# Nanobody designs against a Falsiroseomonas cupin domain-containing protein

Target sequence: MDRTAFEAALPRAGFTESVGQDLPAGDTTPEHSHNFDARLLILSGSLILESGGTRRSYGPGEVFEVPRDTPHAEIAGATGVSYIAGRRR

Starting nanobody, numbered sequentially: QVQLQESGGGLVQAGGSLRLSCAASGTIFRYIAMGWYRQAPGKEREFVATISSDGDTDYADSVKGRFTISRDNAKNTVYLQMNSLKPEDTAVYYCAVINEFRGRPTYWGQGTQVTVSS

Modelled complex:
């Protein structure tokens, strides 16, 4: 998905806050959960999402969601990752 | 890819002021939190200030009321205005990209020296 289209769609779906991350190669965000739904767009690099005993890898232009109260960890790929995350509370 | 370049450091007398700048590239600057840290000789690197993507700020107690962090999203630049400088503010000052969930730095600049003489 194109960044502009992703950003334009967020408010209509109730995602009224946005943040981003720039993580270097192999960096991690340890297992956590959050009290909001998150919708993410990968801009560059890759993100490995660990949740419920599974791993999923996302690359540039891919969109996915992490529902509220869902334990997950994030691992930046071999070239790092840059992403935007919309939040819906 | 992510590069942070600090500038504005130097020698200043106690009571003086300096403004540090940090130009960022290879980032999604308007969406990320940025921060300033410092390291005095023989000490661990310590937190100075952060600014969220929405402009919310936080400061170490030792600098509250004297230092102000700000950002200019059009220039991909974060600033640290340092007023009423004291000799104990002498350190290398580092710009950082902050992991929002952990509240910790993920990328560092090379640092700029600030020396406050009595």
């Amino acid at each position: 998905m194109d960044r502009t289209a992703f950003e334009a769609a967020l408010p209509r779906a109730g995602f009224t806050e946005s943040v981003g991350q720039d993580l270097p190669a192999g960096d991690t965000t340890p297992e956590h959960s959050h009290n909001f739904d998150a919708r993410l767009l990968i801009l560059s690099g890759s993100l490995i999402l660990e949740s419920g005993g599974t791993r999923r890898s996302y690359g540039p232009g891919e969109v996915f969601e992490v529902p509220r109260d869902t334990p997950h960890a994030e691992i930046a790929g071999a070239t790092g990752v840059s992403y935007i995350a919309g939040r819906r509370r | 890819q992510v590069q942070l370049q600090e500038s504005g450091g130097g020698l200043v007398q106690a009571g003086g002021s300096l403004r540090l700048s940090c130009a960022a590239s290879g980032t999604i600057f308007r969406y990320i939190a940025m921060g300033w840290y410092r390291q005095a000789p023989g000490k661990e690197r310590e937190f100075v200030a952060t600014i969220s993507s929405d402009g919310d700020t936080d400061y170490a107690d030792s600098v509250k009321g004297r230092f102000t962090i700000s950002r200019d999203n059009a220039k991909n630049t974060v600033y640290l205005q340092m007023n009423s400088l004291k000799p104990e503010d002498t350190a290398v000052y580092y710009c950082a990209v902050i992991n929002e969930f952990r509240g910790r730095p993920t990328y560092w600049g090379q640092g700029t020296q600030v020396t406050v003489s009595s």

All structures and changes in binding were computed, not measured.

1. The first mutant changed T to V at position 27, N to D at position 99 and Y to F at position 107. Predicted affinity declined sharply, and the mutant could not be placed reliably on the target. In the starting design, the initial baseline, binder N99 hydrogen-bonded to target Q21 and T29, and binder Y107 to the backbone of target L23. Aspartate lacks the amide donor and phenylalanine the hydroxyl, so either loss may have mattered. Binder T27 had only grazed target D22.

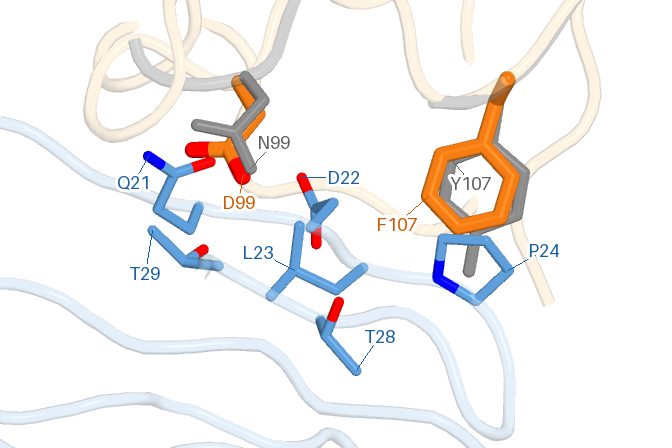
N to D at position 99 and Y to F at position 107, overlaid on the baseline pose near target Q21, L23 and T29, with old side chains gray, new ones orange and target residues blue. Throughout, dashed lines are the polar contacts of just the one model drawn; the text goes by what most predictions agree on, which may be fewer bonds.

2. For I to P at position 28, D to S at position 56 and F to Y at position 101, the computed verdict was favorable, and this mutant became the baseline. In CDR1, proline kept isoleucine's packing on target L43 and added target I84, giving up target G20 and a backbone hydrogen bond to target D22. Binder T27 now bonded to that aspartate. In CDR3, tyrosine reached target Q21 as well as T29, while position 56 made no lasting contact. Better packing may have helped, but no edit was isolated.

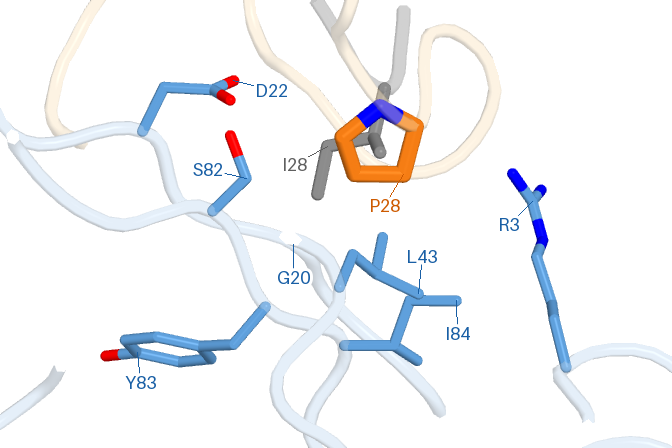
I to P at position 28, with target G20, D22, L43 and I84.

3. A mutant with P to R at position 28, R to G at position 102 and R to S at position 104 was predicted to be far inferior to the baseline, with no dependable pose. It put a charge where proline had met hydrophobic target L43 and I84. It also removed binder R102, which held the target's T28 backbone and P30, and the salt bridge from binder R104 to target D27. Any of these could have contributed.

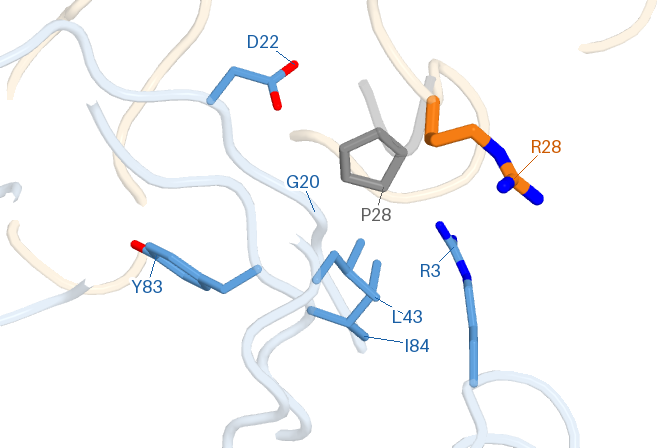
P to R at position 28, with target R3, L43 and I84.

4. With R to S at position 30 and S to G at position 53, binding was expected to fall steeply. Position 30 only brushed target R3 before and after, and position 53, in CDR2, had no persistent contact either way. The contacts did not explain the drop.

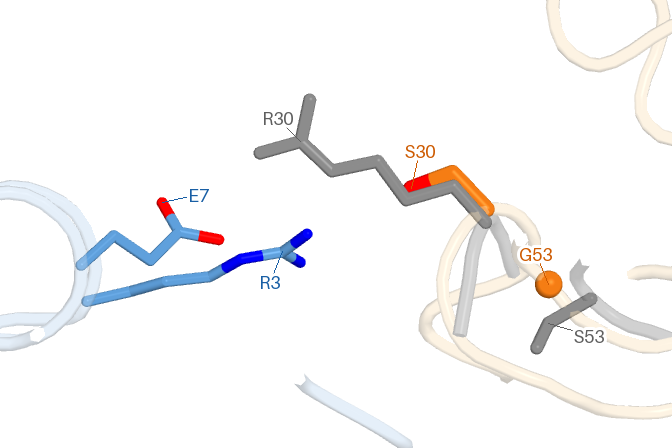
R to S at position 30 and S to G at position 53, with target R3 and E7.

5. Changing R to Y at position 30, R to F at position 102 and R to P at position 104 gave a mutant to drop, with much weaker predicted binding and no settled pose. Both CDR3 arginines had made polar contacts with the target's D27–T28 stretch. Neither replacement could donate a side-chain hydrogen bond or complement the acid, a plausible cost, though position 30 changed too.

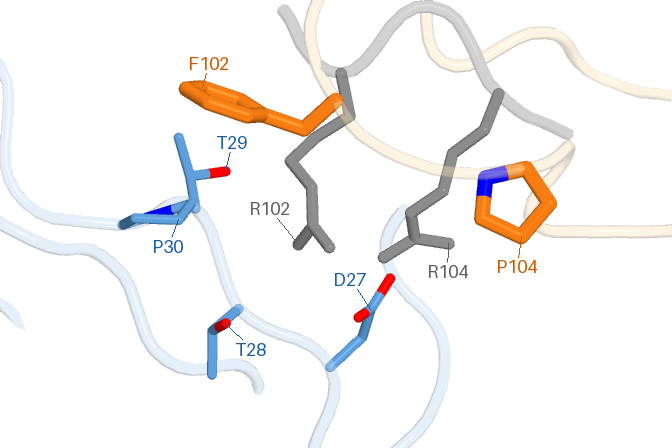
R to F at position 102 and R to P at position 104, overlaid on the baseline pose near target D27, T28 and P30.

6. For P to Y at position 28, N to H at position 99 and Y to N at position 101, predicted affinity held steady, and the baseline stayed. Binder Y28 kept the packing on target L43 and I84 and hydrogen-bonded to target R3. Binder H99 bonded to and packed on target Q21 and T29, where asparagine had bonded only to Q21. Binder N101 traded packing on that pair for a hydrogen bond to target R87. With binder T27 and R102 also losing hydrogen bonds, gains and losses may have cancelled.

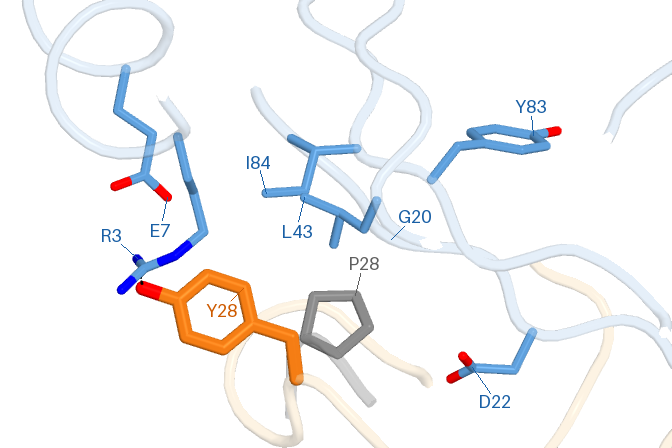
P to Y at position 28, with target R3, L43 and I84.

7. For Y to T at position 31, N to T at position 99 and Y to N at position 107, the modelled verdict was strongly unfavorable, and no credible complex emerged. Binder Y31 had hydrogen-bonded to target E7, covered target S18, V19 and I84, and paired backbones with target G20. Binder Y107 had lain across target D22, L23 and P24. Small polar side chains probably could not replace these rings, and the bond from binder N99 to target Q21 was also at risk.

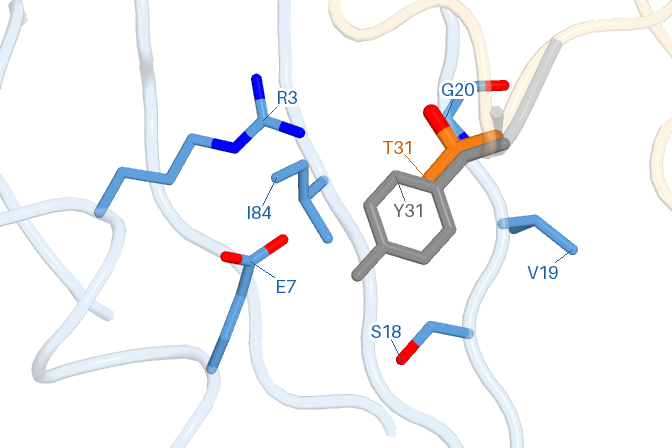
Y to T at position 31, overlaid on the baseline pose near target E7, V19 and I84.

8. The mutant with T to L at position 27, R to T at position 30 and V to Y at position 97 was computed to be far inferior to the baseline. Leucine replaced a hydrogen bond to target D22 with packing, and binder Y97 pressed on the same residue and bonded to its backbone. Binder V2, P28 and I32 lost packing on target D22, I84 and Q21, respectively. Crowding around the aspartate may have outweighed the new bonds, although the edit at position 30, still barely in contact, could also have mattered.

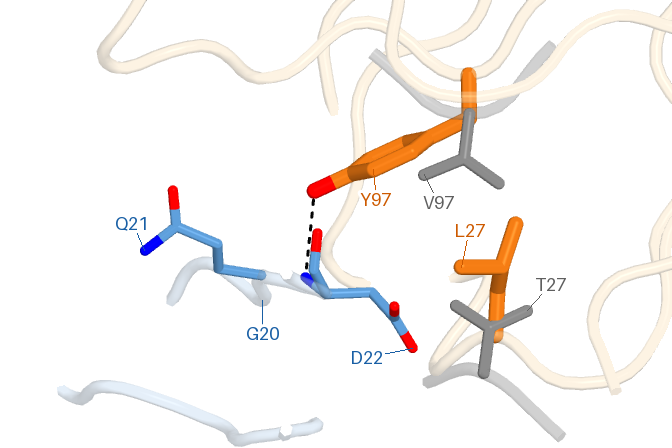
V to Y at position 97 and T to L at position 27, with target G20, Q21 and D22.

9. With S to G at position 53 and R to P at position 104, binding was expected to rise, and this mutant became the baseline. Neither new residue held a contact, so binder R104's salt bridge to target D27 was gone, but binder R102 now paired with that acid. Binder E100 gained a salt bridge to target R87, and binder N99 switched its hydrogen bond from target Q21 to T29. Proline may have favored a useful CDR3 shape, though glycine's share was unknown. Both edits had appeared in weaker mutants, 4 and 5, which cast suspicion on their companions there.

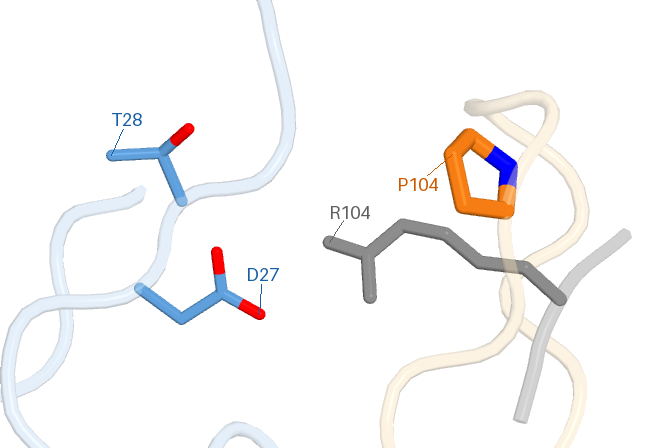
R to P at position 104, with target D27 and T28.

10. Changing P to I at position 28, E to I at position 100 and Y to H at position 101 gave another mutant to discard, as predicted binding was much worse. Binder I100 packed on target V19, Q21 and Y83 but could not keep the salt bridge to target R87. Binder I28 touched target L43 without I84, while binder H101 kept tyrosine's contacts with target T29 and H32. Binder T27 also lost its bond to target D22. The added hydrophobic contact apparently did not repay these losses.

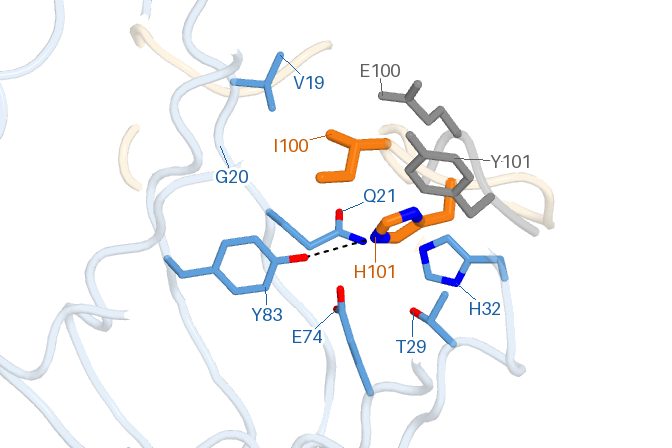
Y to H at position 101 and E to I at position 100, with target V19, Q21, T29, H32 and Y83.

11. For T to R at position 27 and Y to K at position 31, predicted affinity declined heavily, leaving no trustworthy pose. The new positive charges might have suited target D22 and E7, the partners of the old residues. Lysine, however, lacked the flat ring that had covered target V19 and I84, and arginine may have been too long to replace threonine.

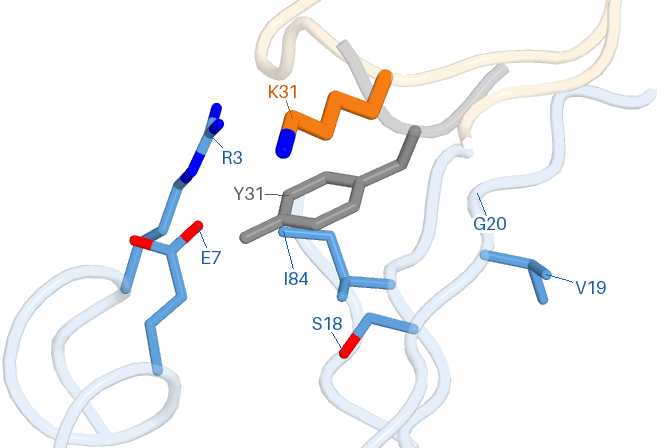
Y to K at position 31, overlaid on the baseline pose near target E7, V19 and I84.

12. For P to V at position 28, R to T at position 102 and T to Q at position 106, the computed verdict was very unfavorable, and the binding mode was unresolved. Valine preserved hydrophobicity beside target L43 and I84. Threonine could not reproduce binder R102's salt bridge to target D27, and glutamine may have overshot the place where binder T106 bonded to the target's D22 backbone and packed on its L23. The CDR3 edits therefore seemed the likelier causes.

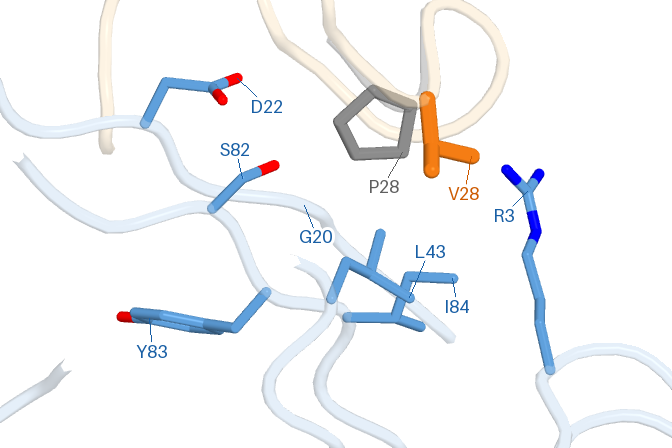
P to V at position 28, overlaid on the baseline pose near target L43 and I84.

13. A mutant carrying P to A at position 28, Y to L at position 31 and Y to K at position 101 was predicted to bind far less well than the baseline and could not be positioned with confidence. Leucine was hydrophobic but had no hydroxyl for target E7. Alanine offered less surface to target L43 and I84, and lysine replaced the ring on target T29 and H32. Their separate effects remained unknown.

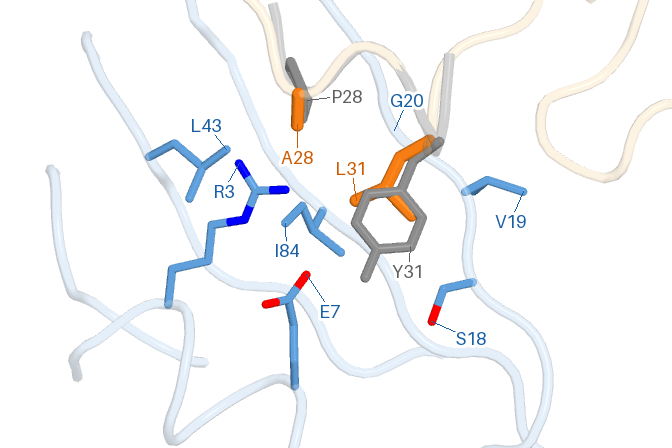
Y to L at position 31 and P to A at position 28, overlaid on the baseline pose near target E7, V19, L43 and I84.

14. With P to L at position 28, Y to K at position 31 and T to H at position 106, binding was expected to fall sharply, again without a reliable pose. Leucine seemed chemically suited to target L43 and I84. Losing binder Y31, as in mutant 11, was the more probable problem, along with a bulky ring replacing threonine beside target D22 and L23.

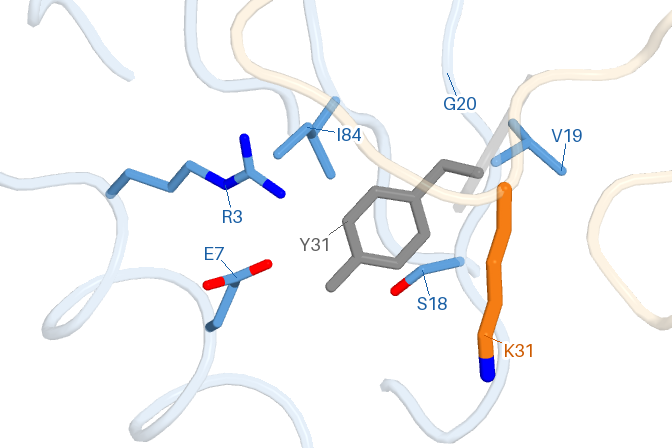
Y to K at position 31, overlaid on the baseline pose near target S18, V19 and G20.

15. Changing P to I at position 28, Y to F at position 101 and G to N at position 103 brought no predicted gain or loss, so the baseline stood. Binder I28 packed on target I84 without L43, and position 103 stayed out of contact. Binder F101 kept target T29 and H32 and added H34, suggesting that the hydroxyl was dispensable here. Isoleucine's tolerance at position 28 also pointed to the CDR3 edits as the likelier trouble in mutant 10.

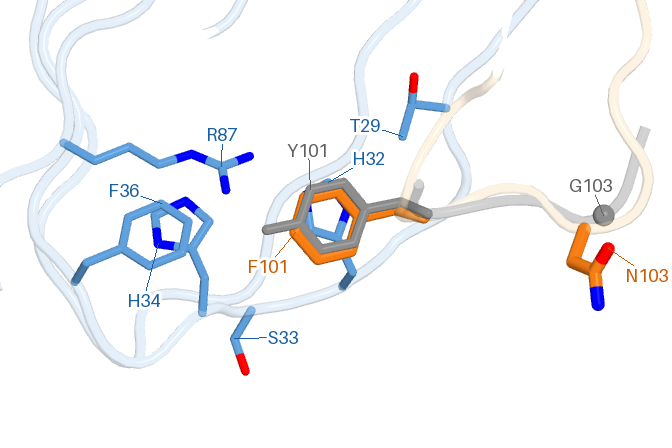
Y to F at position 101 and G to N at position 103, with target T29, H32 and H34.

16. For Y to T at position 31, R to H at position 102 and Y to K at position 107, predicted affinity declined greatly, and no convincing pose was found. The rings on target V19 and I84 and on target L23 and P24 were both removed. Histidine, shorter and usually uncharged, was also an unlikely substitute for arginine at target D27.

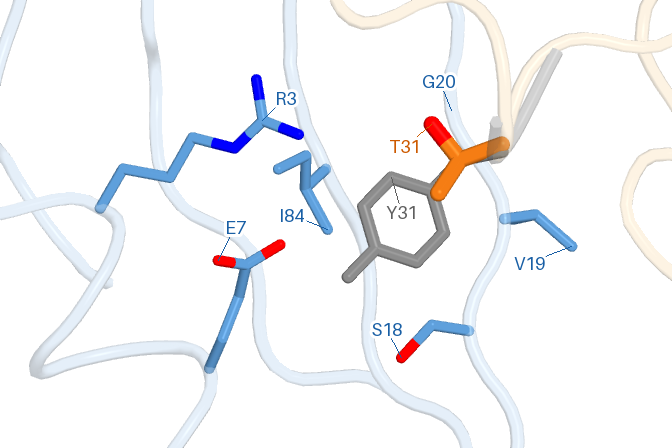
Y to T at position 31, overlaid on the baseline pose near target E7, V19 and I84.

17. For Y to R at position 101, R to V at position 102 and T to N at position 106, the modelled verdict was strongly unfavorable, with the placement uncertain. An arginine one position earlier apparently did not make up for losing binder R102's hold on target D27, T28 and P30. The edits also removed the ring on target H32 and altered the contact with target D22 and L23, so blame could not be assigned.

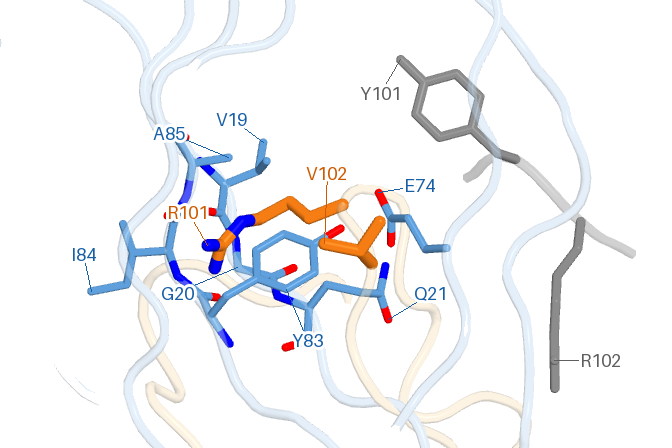
Y to R at position 101 and R to V at position 102, overlaid on the baseline pose near target V19, Q21 and Y83.

18. The mutant with G to A at position 26 and R to F at position 102 was predicted to be far inferior to the baseline and had no reliable pose. Binder G26 had scarcely met target D22, whereas binder R102 had supplied a salt bridge and a hydrogen bond that phenylalanine could not. Arginine's loss was the likelier cause, though alanine may have strained CDR1.

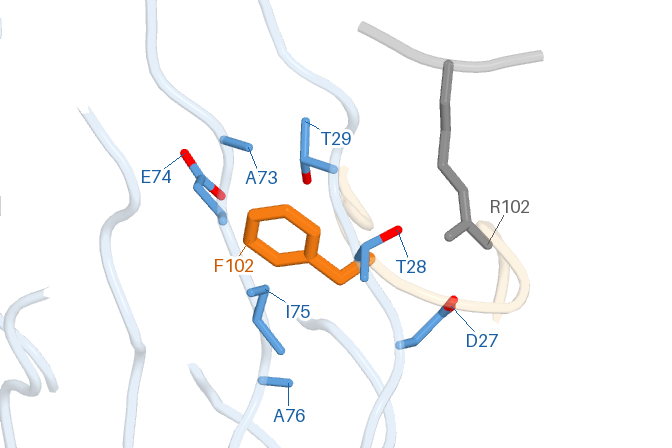
R to F at position 102, overlaid on the baseline pose near target D27, T28 and T29.

The best design was mutant 9, with a confidently modelled interface and far better predicted binding than the start. It carried I to P at position 28, S to G at position 53, D to S at position 56, F to Y at position 101 and R to P at position 104.

Final sequence: QVQLQESGGGLVQAGGSLRLSCAASGTPFRYIAMGWYRQAPGKEREFVATISGDGSTDYADSVKGRFTISRDNAKNTVYLQMNSLKPEDTAVYYCAVINEYRGPPTYWGQGTQVTVSS

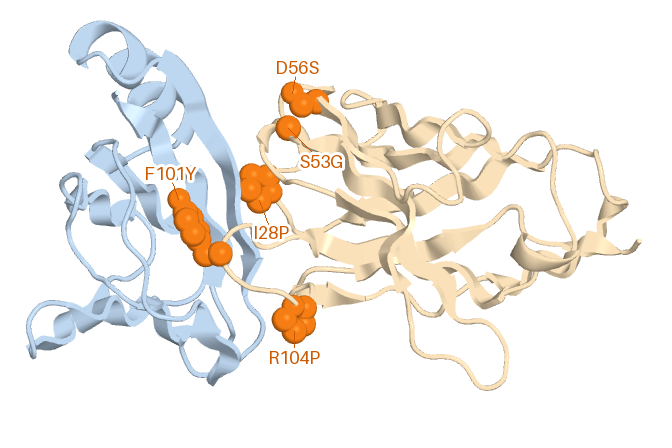
The whole final complex, with the target pale blue, the binder pale orange and side chains that differ from the start as orange spheres.

The predictions favored binder Y31 against target E7, V19 and I84, binder R102 at target D27–P30, and binder T106 and Y107 along target D22–P24. Every mutant altering one of these lost a reliable pose, though always with other edits present. They also favored a small hydrogen-bonding residue at binder position 27 for target D22, asparagine or histidine at 99 for target Q21 and T29, and an acid at 100 for target R87.

Binder position 28 accepted proline, isoleucine or tyrosine on the target's L43–I84 patch, and 101 accepted tyrosine, phenylalanine or asparagine. Proline at 104 fitted the best design without a contact of its own. The predictions argued against new positive charges at binder positions 28, 31, 101 and 107, extra bulk around target D22, and replacing binder R30, whose edits always accompanied large losses despite its faint contact.